# Fitting a minibinder to an SKP1-like protein

A phenylalanine sits at the end of a helix in the C-terminal region of this SKP1-like protein from Pentapetalae, its aromatic ring set in a stretch that mixes hydrophobic and charged residues.

Target sequence: MSSSTMLTLMSKDKEVFTIEQSLAIQSVTIKALVDDDCASSVIPLPNVDAKTLTLVIEFLKKHALFTAAKDEYTKLTQLENKEEVEDSENGEKKRAREEEKKKLDLLDNDVKSVCKDLNNETLLEVIQAANYLNIRALLDVTCQQVADSMKGKTPEEIRKMFKIKNDFTPEEEEAVRKENPWVHE

Starting minibinder: KLSRRTVVKILLKYLKDQGGEPDDEFDVDDVEDFSDERVERAFDEIEEIMGDKLIKHLIDRYFS

In silico complex, binder last:
């Protein structure tokens, strides 16, 4: 019926994006709106700016292709396990499985590439969007990217990386210290 | 701000990559499925390994 239903998303900075419903429902938050018939008008995303939403949509497109390839590879693997045949027919099925595995690996790389070269500020904004939209796959990829960015850094460098990003004033840091007396300076 | 669960996920991925995973019962791929109690236990173990000042600051900065 609605194989190409489009949803309209609006970013924090009021830019409008159109996305296929089938892609958007990878977000559990958006899927809930669709399931409740609350997605027929513009869906405001007040915590996601246009730059971040562009990256999220790119990820959702690539991840949908990866998911489809993963499902197909799983089917081919299950069929092989059921059939233990020693003729050329098994050879053709084995080659089909291997071709689908290569496609899956390429798509996995495509998915991971979306966030590969982001600076830490942008990466944290994508993580916050992934939490807000409840997109587990995006959260996994971006959290791994943050962990990767910490490699080879001293604990002090890691502390600076997180502190340089935060907005705490000296007064805010002092207030936190007073409310948490177990913190040692 | 990042949730406490998200911070745990990042730090566990980092520690796993360094070969210093705190406990073999913590599978980093399953953090989203952890109960709140298990998230807190993971936090306590990470804090012990990395020092409480770093973890405390992350808690206060990224948790509301």
């Amino acid at each position: 019926m609605s194989s190409s239903t489009m949803l309209t998303l609006m970013s924090k900075d009021k830019e409008v994006f159109t996305i296929e419903q089938s892609l958007a429902i990878q977000s559990v938050t958006i899927k809930a709106l669709v399931d409740d018939d609350c997605a027929s008008s513009v869906i405001p995303l007040p915590n996601v700016d246009a730059k971040t939403l562009t990256l999220v949509i790119e990820f959702l497109k690539k991840h949908a292709l990866f998911t489809a390839a993963k499902d197909e590879y799983t089917k081919l693997t299950q069929l092989e396990n059921k059939e233990e045949v020693e003729d050329s027919e098994n050879g053709e099925k084995k080659r089909a499985r291997e071709e689908e595995k290569k496609k899956l690996d390429l798509l996995d790389n495509d998915v991971k590439s979306v966030c590969k070269d982001l600076n830490n500020e942008t990466l944290l904004e994508v993580i916050q969007a992934a939490n807000y939209l409840n997109i587990r796959a995006l959260l996994d990829v971006t959290c791994q990217q943050v962990a990767d960015s910490m490699k080879g850094k001293t604990p002090e460098e890691i502390r600076k990386m997180f502190k340089i990003k935060n907005d705490f004033t000296p007064e805010e840091e002092e207030a936190v210290r007073k409310e948490n007396p177990w913190v040692h300076e | 701000k990042l949730s406490r669960r998200t911070v745990v996920k990042i730090l566990l991925k980092y520690l796993k990559d360094q070969g210093g995973e705190p406990d073999d019962e913590f599978d980093v791929d399953d953090v989203e499925d952890f109960s709140d109690e298990r998230v807190e236990r993971a936090f306590d173990e990470i804090e012990e390994i990395m020092g409480d000042k770093l973890i405390k600051h992350l808690i206060d900065r990224y948790f509301s």

All structures and binding outcomes here are computed predictions, not measurements. The binder has 64 residues, so every residue numbered above 100 belongs to the target. Each variant is built on the baseline, the best design so far, and compared with it.

## Helices 1 and 4 and their surroundings

Predicted binding by the V7A/K53R variant resembles that of the starting design. The start has no reliable placement on the target, and in the variant neither Ala7 on helix 1 nor Arg53 on helix 4 holds a lasting contact. Neither change is kept.

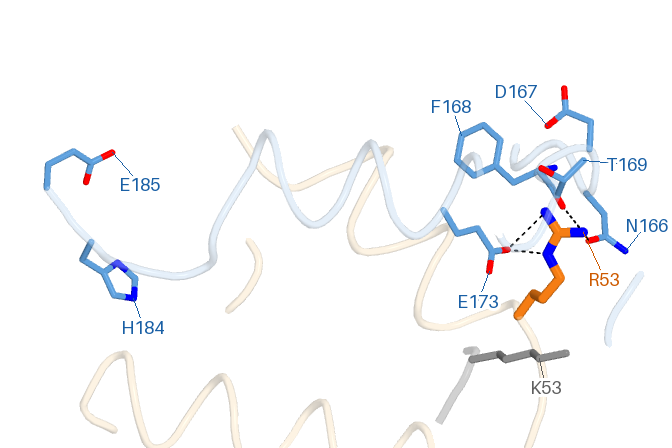
K53R near target Asp167, Phe168 and Glu173, with the old side chain gray, the new one orange and target residues blue. Dashes in these pictures mark polar contacts in a single prediction; a bond that most other predictions lack is treated as absent in the text.

Q18E/G51D/D52S/R61F shifts modelled binding favorably and becomes the baseline. Phe61 on helix 4 rests against target Phe162 and Ile164. Glu18 only grazes Lys151 and Gly152, loop residue Asp51 brushes Phe168, and Ser52 finds no regular partner. An aromatic ring plausibly suits the hydrophobic patch better than a charged arginine, though its share of the gain is not isolated.

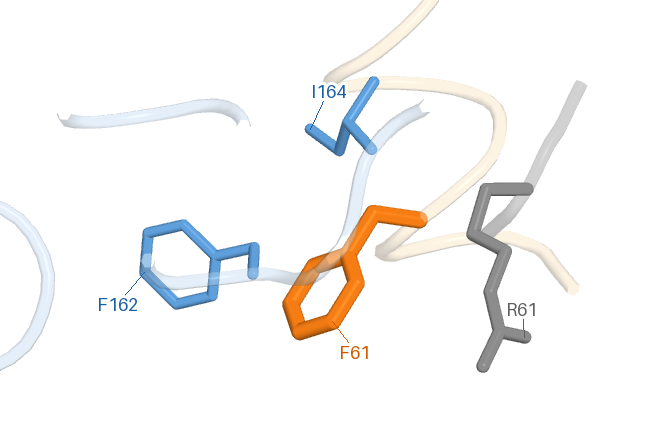
R61F beside target Phe162 and Ile164, with the old binder laid onto the new pose.

With K13N/E32M/K53R, the binder is predicted to bind less tightly. In the baseline, Lys13 lies against Asp140, Cys143 and Gln144, and Glu32 on helix 2 meets Arg136 and Leu139. Lys53 hydrogen-bonds to the Asp167 backbone, touches Phe168 and forms a salt bridge with Glu172. The variant has no dependable pose, so the loss cannot be traced to any one of these. The baseline stays.

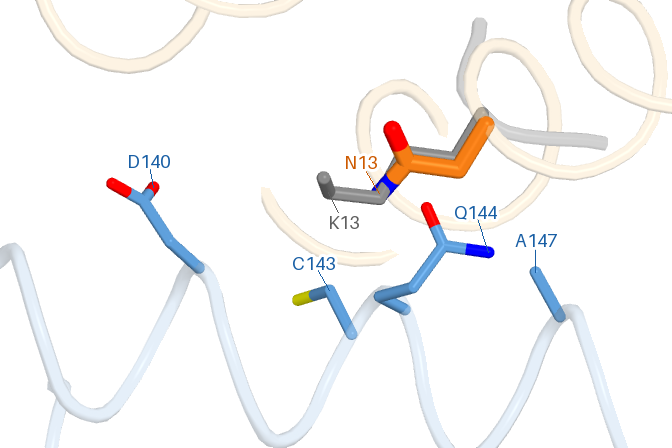
K13N with target Asp140, Cys143, Gln144 and Ala147.

Y14F/H57D/Y62F goes in; binding rises, per the model, and all three changes are kept. Phe14 retains the tyrosine's contacts with Ala147 and Met150 and adds Lys151. Phe62 reaches Phe162 as well as Leu124. Asp57 gives up the histidine's hydrogen bond to the Lys165 backbone, stays against Ile164 and forms a salt bridge with Arg159. Elsewhere, Lys13 gains a hydrogen bond to Gln144 and Leu2 leaves Leu124. Removing hydroxyls from nonpolar surroundings and pairing a charge could both contribute.

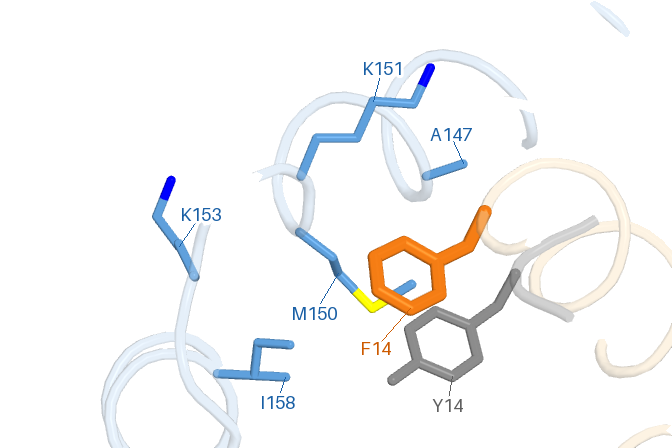
Y14F among target Ala147, Met150, Lys151 and Ile158.

## The binder's N-terminus and the flanking helices

The modelled L2F/K13R/D33E/L58I complex is less tightly bound than the baseline and is set aside. Phe2 adds Leu124 to its neighbors and Arg13 gains a salt bridge with Asp140, but Glu33 loses the bridge that Asp33 makes to Arg136. Ile58 touches Ile158 in place of Met150 and Phe162, while Lys9 leaves Cys143 and Phe14 leaves Lys151. Even changes that preserve charge or hydrophobicity alter reach and shape, and here the losses seem to outweigh the gains.

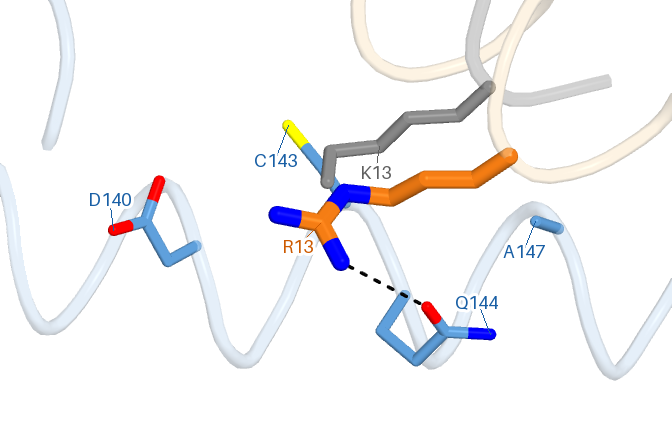
K13R beside target Asp140, Cys143 and Gln144.

Computed binding by K1R/L2A/L54V trails that of the baseline, which stays. Leu2 in the N-terminal loop lies against Ile127 and Gln128, whereas the small Ala2 only skims Asn131. Arg1 loses the lysine's faint touch on Gln128. Val54 still meets Pro155 and Ile158, and Asp57 adds packing against Arg159. Lost packing at position 2 is a likely cost, although the shorter valine may also matter.

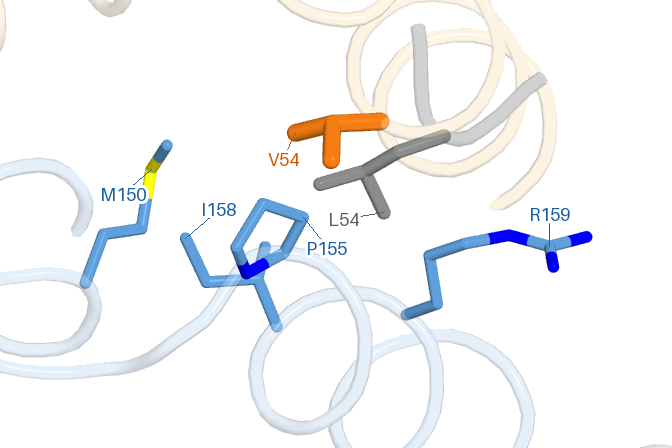
L54V with target Met150, Pro155, Ile158 and Arg159.

Placed in the baseline, K1I/D30V shifts predicted binding unfavorably and is dropped. Ile1 grazes Gln128 just as the lysine does, and Val30 on helix 2 loses the aspartate's marginal contact with Arg136. Farther away, Phe14 parts from Ala147 and Lys151, and Phe62 from Leu124. The cost may be indirect, since the local contacts explain little.

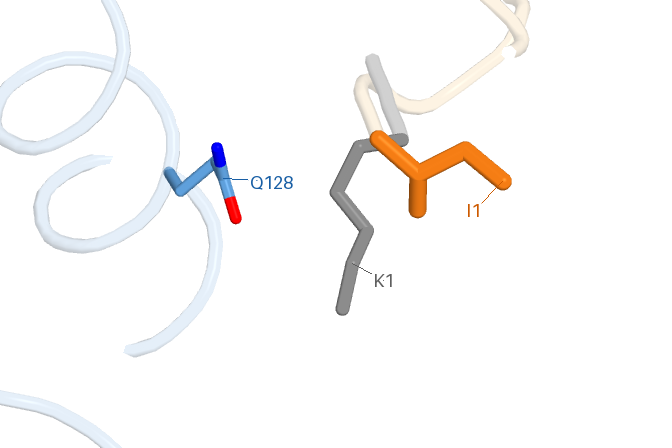
K1I near target Gln128.

## Helix 4 and target Arg159

With D57M/F62W, the model has the binder holding far less tightly, and neither change survives. No trustworthy pose remains. Methionine cannot reproduce the salt bridge from Asp57 to Arg159, and tryptophan may be too bulky where Phe62 meets Leu124 and Phe162. Both explanations are inferences from the baseline structure.

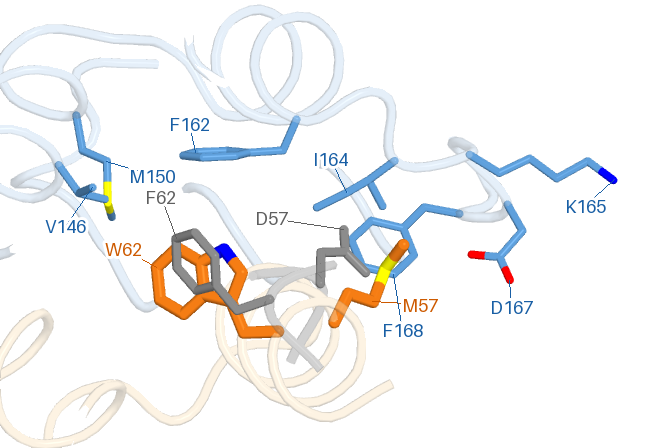
D57M and F62W with target Val146, Met150, Phe162 and Ile164.

K53M/L54D/D57M is tried; modelled binding drops, and the baseline stands. The methionines remove the salt bridges from Lys53 to Asp167 and from Asp57 to Arg159. Asp54 pairs with Arg159 instead but loses the leucine's contact with Ile158. The binder shifts, separating Leu58 from Phe162 and Phe61 from Leu124 and breaking the hydrogen bond from Lys13 to Gln144. Relocating the acid apparently does not make up for this.

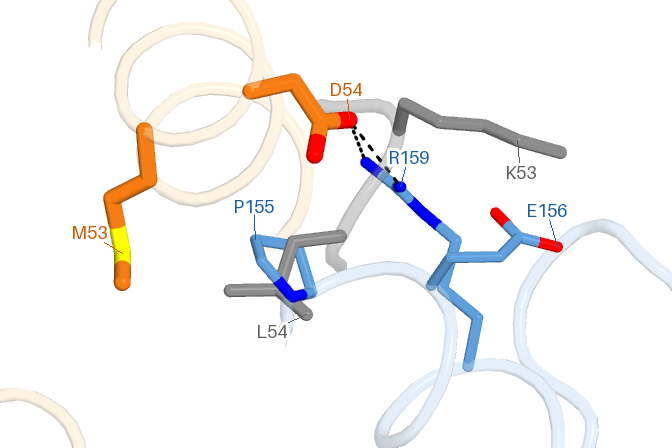
L54D and K53M near target Pro155, Glu156 and Arg159, with the old binder laid onto the new pose.

## Along the target helix bearing Gln144

The K13N/E32M complex is predicted to be tighter than the baseline and replaces it. Met32 lies against both Arg136 and Leu139, where the glutamate in this baseline reaches only Arg136, and its flexible nonpolar chain plausibly suits the leucine. Asn13 still touches Gln144 but gives up the lysine's hydrogen bond and its contact with Cys143, and Phe14 leaves Lys151. The same pair fares worse alongside K53R in the earlier variant, which points to either Arg53 or the different baseline as the cause there.

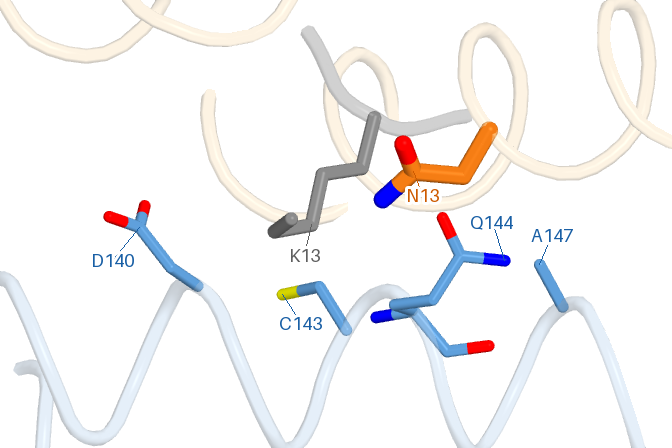
K13N facing target Asp140, Cys143, Gln144 and Ala147.

Expected binding by D17S/L54K/F62S falls short of the baseline, so the changes are discarded. None of the new side chains keeps a stable contact. Asp17's hydrogen bond to Gln144 goes, along with Leu54's packing against Pro155 and Phe62's light touch on Phe162. The binder moves, bringing Ile10 and Leu11 onto Phe162 and Lys9 onto Leu139. Neither this nor removing the like charge near Asp148 seems to compensate.

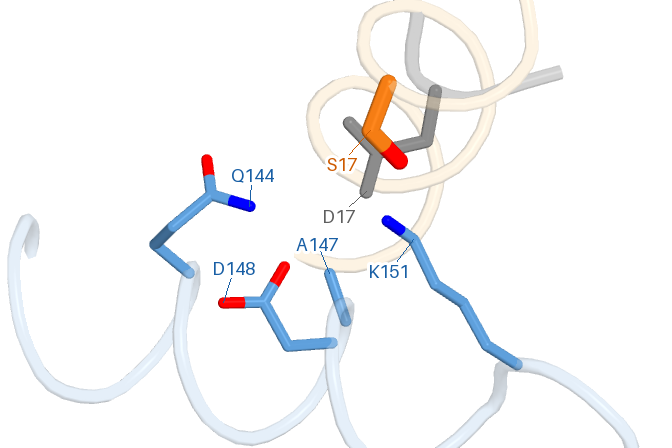
D17S with target Gln144, Ala147, Asp148 and Lys151.

## The target surface from Met150 to Ile164

K56W/F61E moves computed binding in an unfavorable direction and is not kept. Position 56 stays clear of the target as either lysine or tryptophan. Glu61 lies against Ile164, which Phe61 only brushes in the model of this baseline, so the contacts alone do not explain the drop. Placing a carboxylate against a hydrophobic surface may carry a desolvation cost.

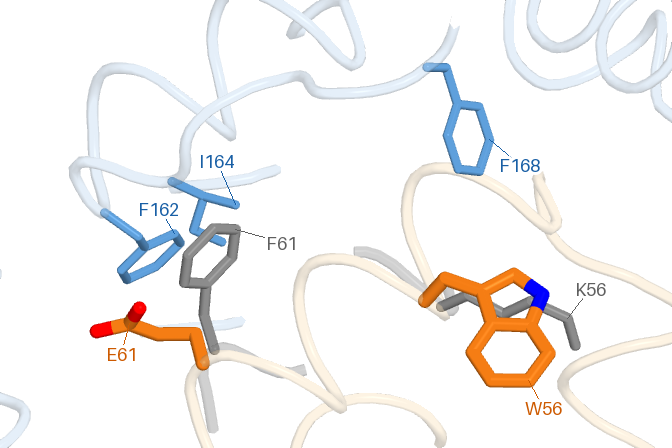
F61E and K56W with target Phe162, Ile164 and Phe168, the old binder laid onto the new pose.

With F14P/F63M, the binder is expected to bind far less tightly, and the baseline is unchanged. The model no longer settles on a pose. Phe14 covers Ala147 and Met150 in the baseline, while Phe63 has no consistent target partner. Proline is the likelier culprit, because it removes the ring and lacks the backbone NH that helix 1 needs for regular hydrogen bonding.

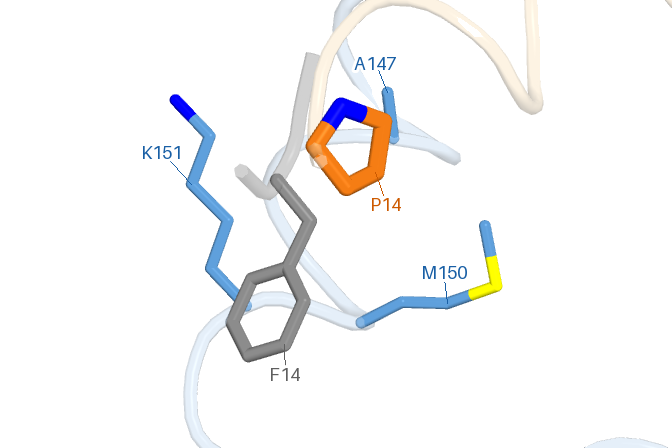
F14P beside target Ala147, Met150 and Lys151.

L54Y/S64N goes in; predicted binding falls sharply, and the pair is dropped. Tyr54 touches Pro155 just as the leucine does, and the C-terminal residue 64 stays off the target in both forms. The larger, more polar ring may fit poorly, but the contacts do not account for a loss this large.

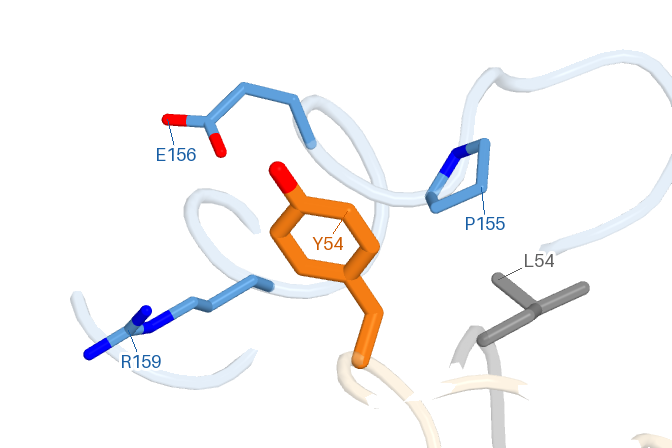
L54Y near target Pro155, Glu156 and Arg159.

## Helix 1 near target Asn131

The modelled T6V/D36E complex is far tighter than the baseline, and both changes carry forward. Thr6 only skims Ile127, Asn131, Leu139 and Cys143, whereas Val6 settles against Asn131, and nearby Lys9 gains contact with Leu139. Valine keeps threonine's branched shape but trades its hydroxyl for a methyl, which may suit this largely nonpolar neighborhood. Position 36 on helix 3 has no lasting target contact before or after, though an indirect contribution from Glu36 remains possible.

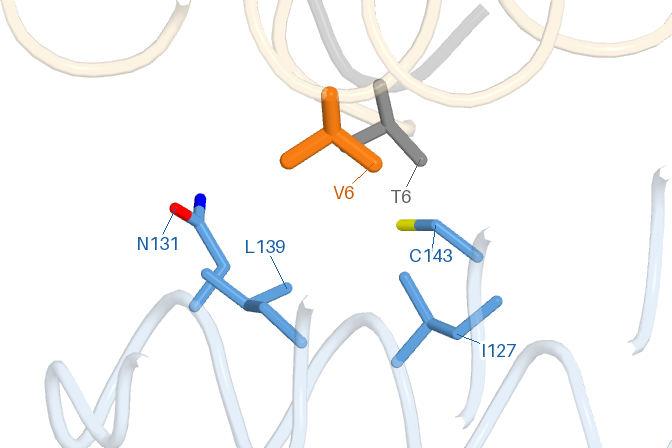
T6V among target Ile127, Asn131, Leu139 and Cys143.

## Helix 4 against target Phe162

L58F, on its own, makes predicted binding much weaker, so the leucine stays. Phe58 keeps Met150 and Phe162 and adds Ile158, and Leu2 picks up Ile127. However, Phe14 loses Ile158, and Glu18 loses its hydrogen bond to the Gly152 backbone. The ring seems to take space at the expense of helix 1, so more contact at one position can leave the whole interface poorer.

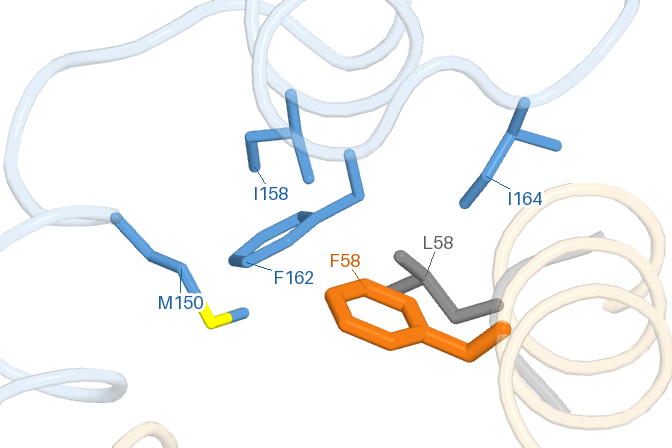
L58F with target Met150, Ile158, Phe162 and Ile164, the old binder laid onto the new pose.

With N13L/F61M, the binder appears far less tightly bound in the model, and neither change is kept. Leu13 adds Cys143 to the contact with Gln144. Met61 retains Phe162 but exchanges Leu124 and Ile164 for Ile158 and Arg159. As the binder repositions, Asp29 gains a backbone hydrogen bond to Arg136 and Leu58 meets Ile158, but Phe14 leaves Ile158, Glu18 leaves Gly152 and Asp57 leaves Ile164. The rigid ring at 61 may help set the pose, though Leu13 could also drive the movement.

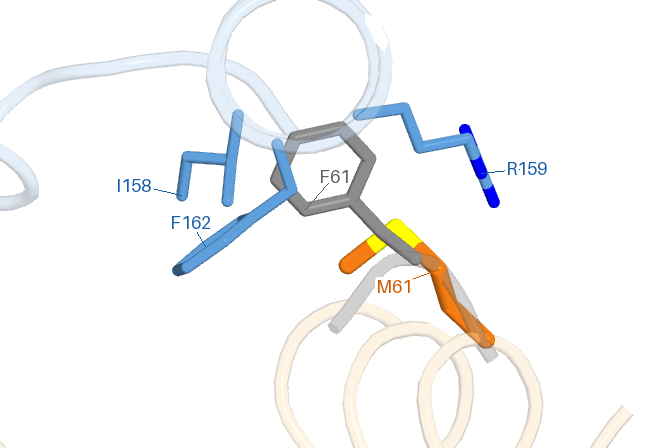
F61M beside target Ile158, Arg159 and Phe162, with the old binder laid onto the new pose.

## Helix 3, behind the interface

With I49K, the binder is predicted to bind more tightly, and the change is kept. Neither isoleucine nor lysine at this position holds a contact with the target. Elsewhere, Asp17 gains a hydrogen bond to the Asp148 backbone and Phe14 loses Ala147. Direct contacts do not explain the gain, which might come from altered overall charge or a small adjustment of the binder's helices.

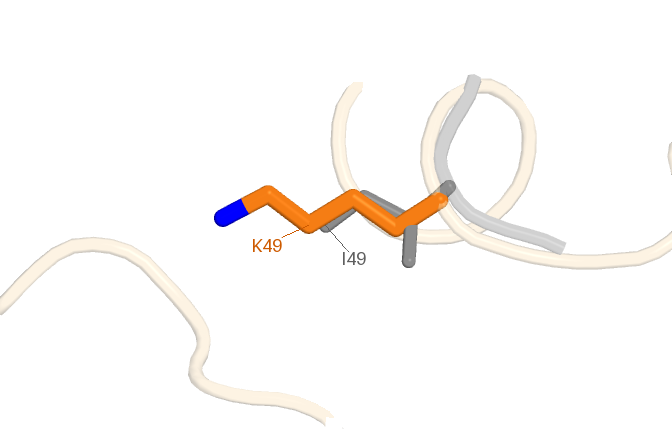
I49K on the binder, with no target residue close enough to be drawn.

## The whole interface

The best design overall carries T6V/K13N/Y14F/Q18E/E32M/D36E/I49K/G51D/D52S/H57D/R61F/Y62F. Its predicted binding is far better than that of the start, and its interface is modelled with confidence.

Final sequence: KLSRRVVVKILLNFLKDEGGEPDDEFDVDDVMDFSEERVERAFDEIEEKMDSKLIKDLIDFFFS

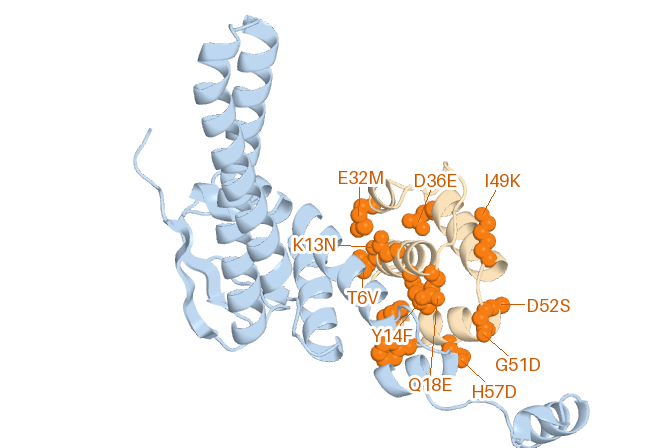
The final complex, with the target pale blue, the binder pale orange and side chains that differ from the start as orange spheres.

The predictions favor a hydrophobic face built from binder helices 1 and 4. On helix 4, that means leucine at 54 against target Pro155 and Ile158, leucine at 58 against Met150 and Phe162, and phenylalanines at 61 and 62 that together cover Leu124, Phe162 and Ile164. Helix 1 supplies compact Val6 against Asn131, Ile10 against Cys143 and Val146, and aromatic Phe14 against Met150 and Ile158. Leu2 and Met32 extend the packing to Gln128 and Leu139.

Around this face, the favored designs match the target's charges: Lys9 with Asp140, Asp33 with Arg136, Lys53 with Asp167 and Asp57 with Arg159. Asn13 rests against Gln144, Asp17 hydrogen-bonds to Gln144 and the Asp148 backbone, and Glu18 does so to the Gly152 backbone.

The clearest predicted penalty is for enlarging Leu58 to phenylalanine. The predictions also disfavor proline in helix 1, replacing Leu2, Leu54, Phe61 or Phe62, and giving up the salt bridges, though these warnings rest on changes made in combination. Overall, they favor nonpolar side chains sized to fit the surface around target Phe162, with polar partners kept along its rim.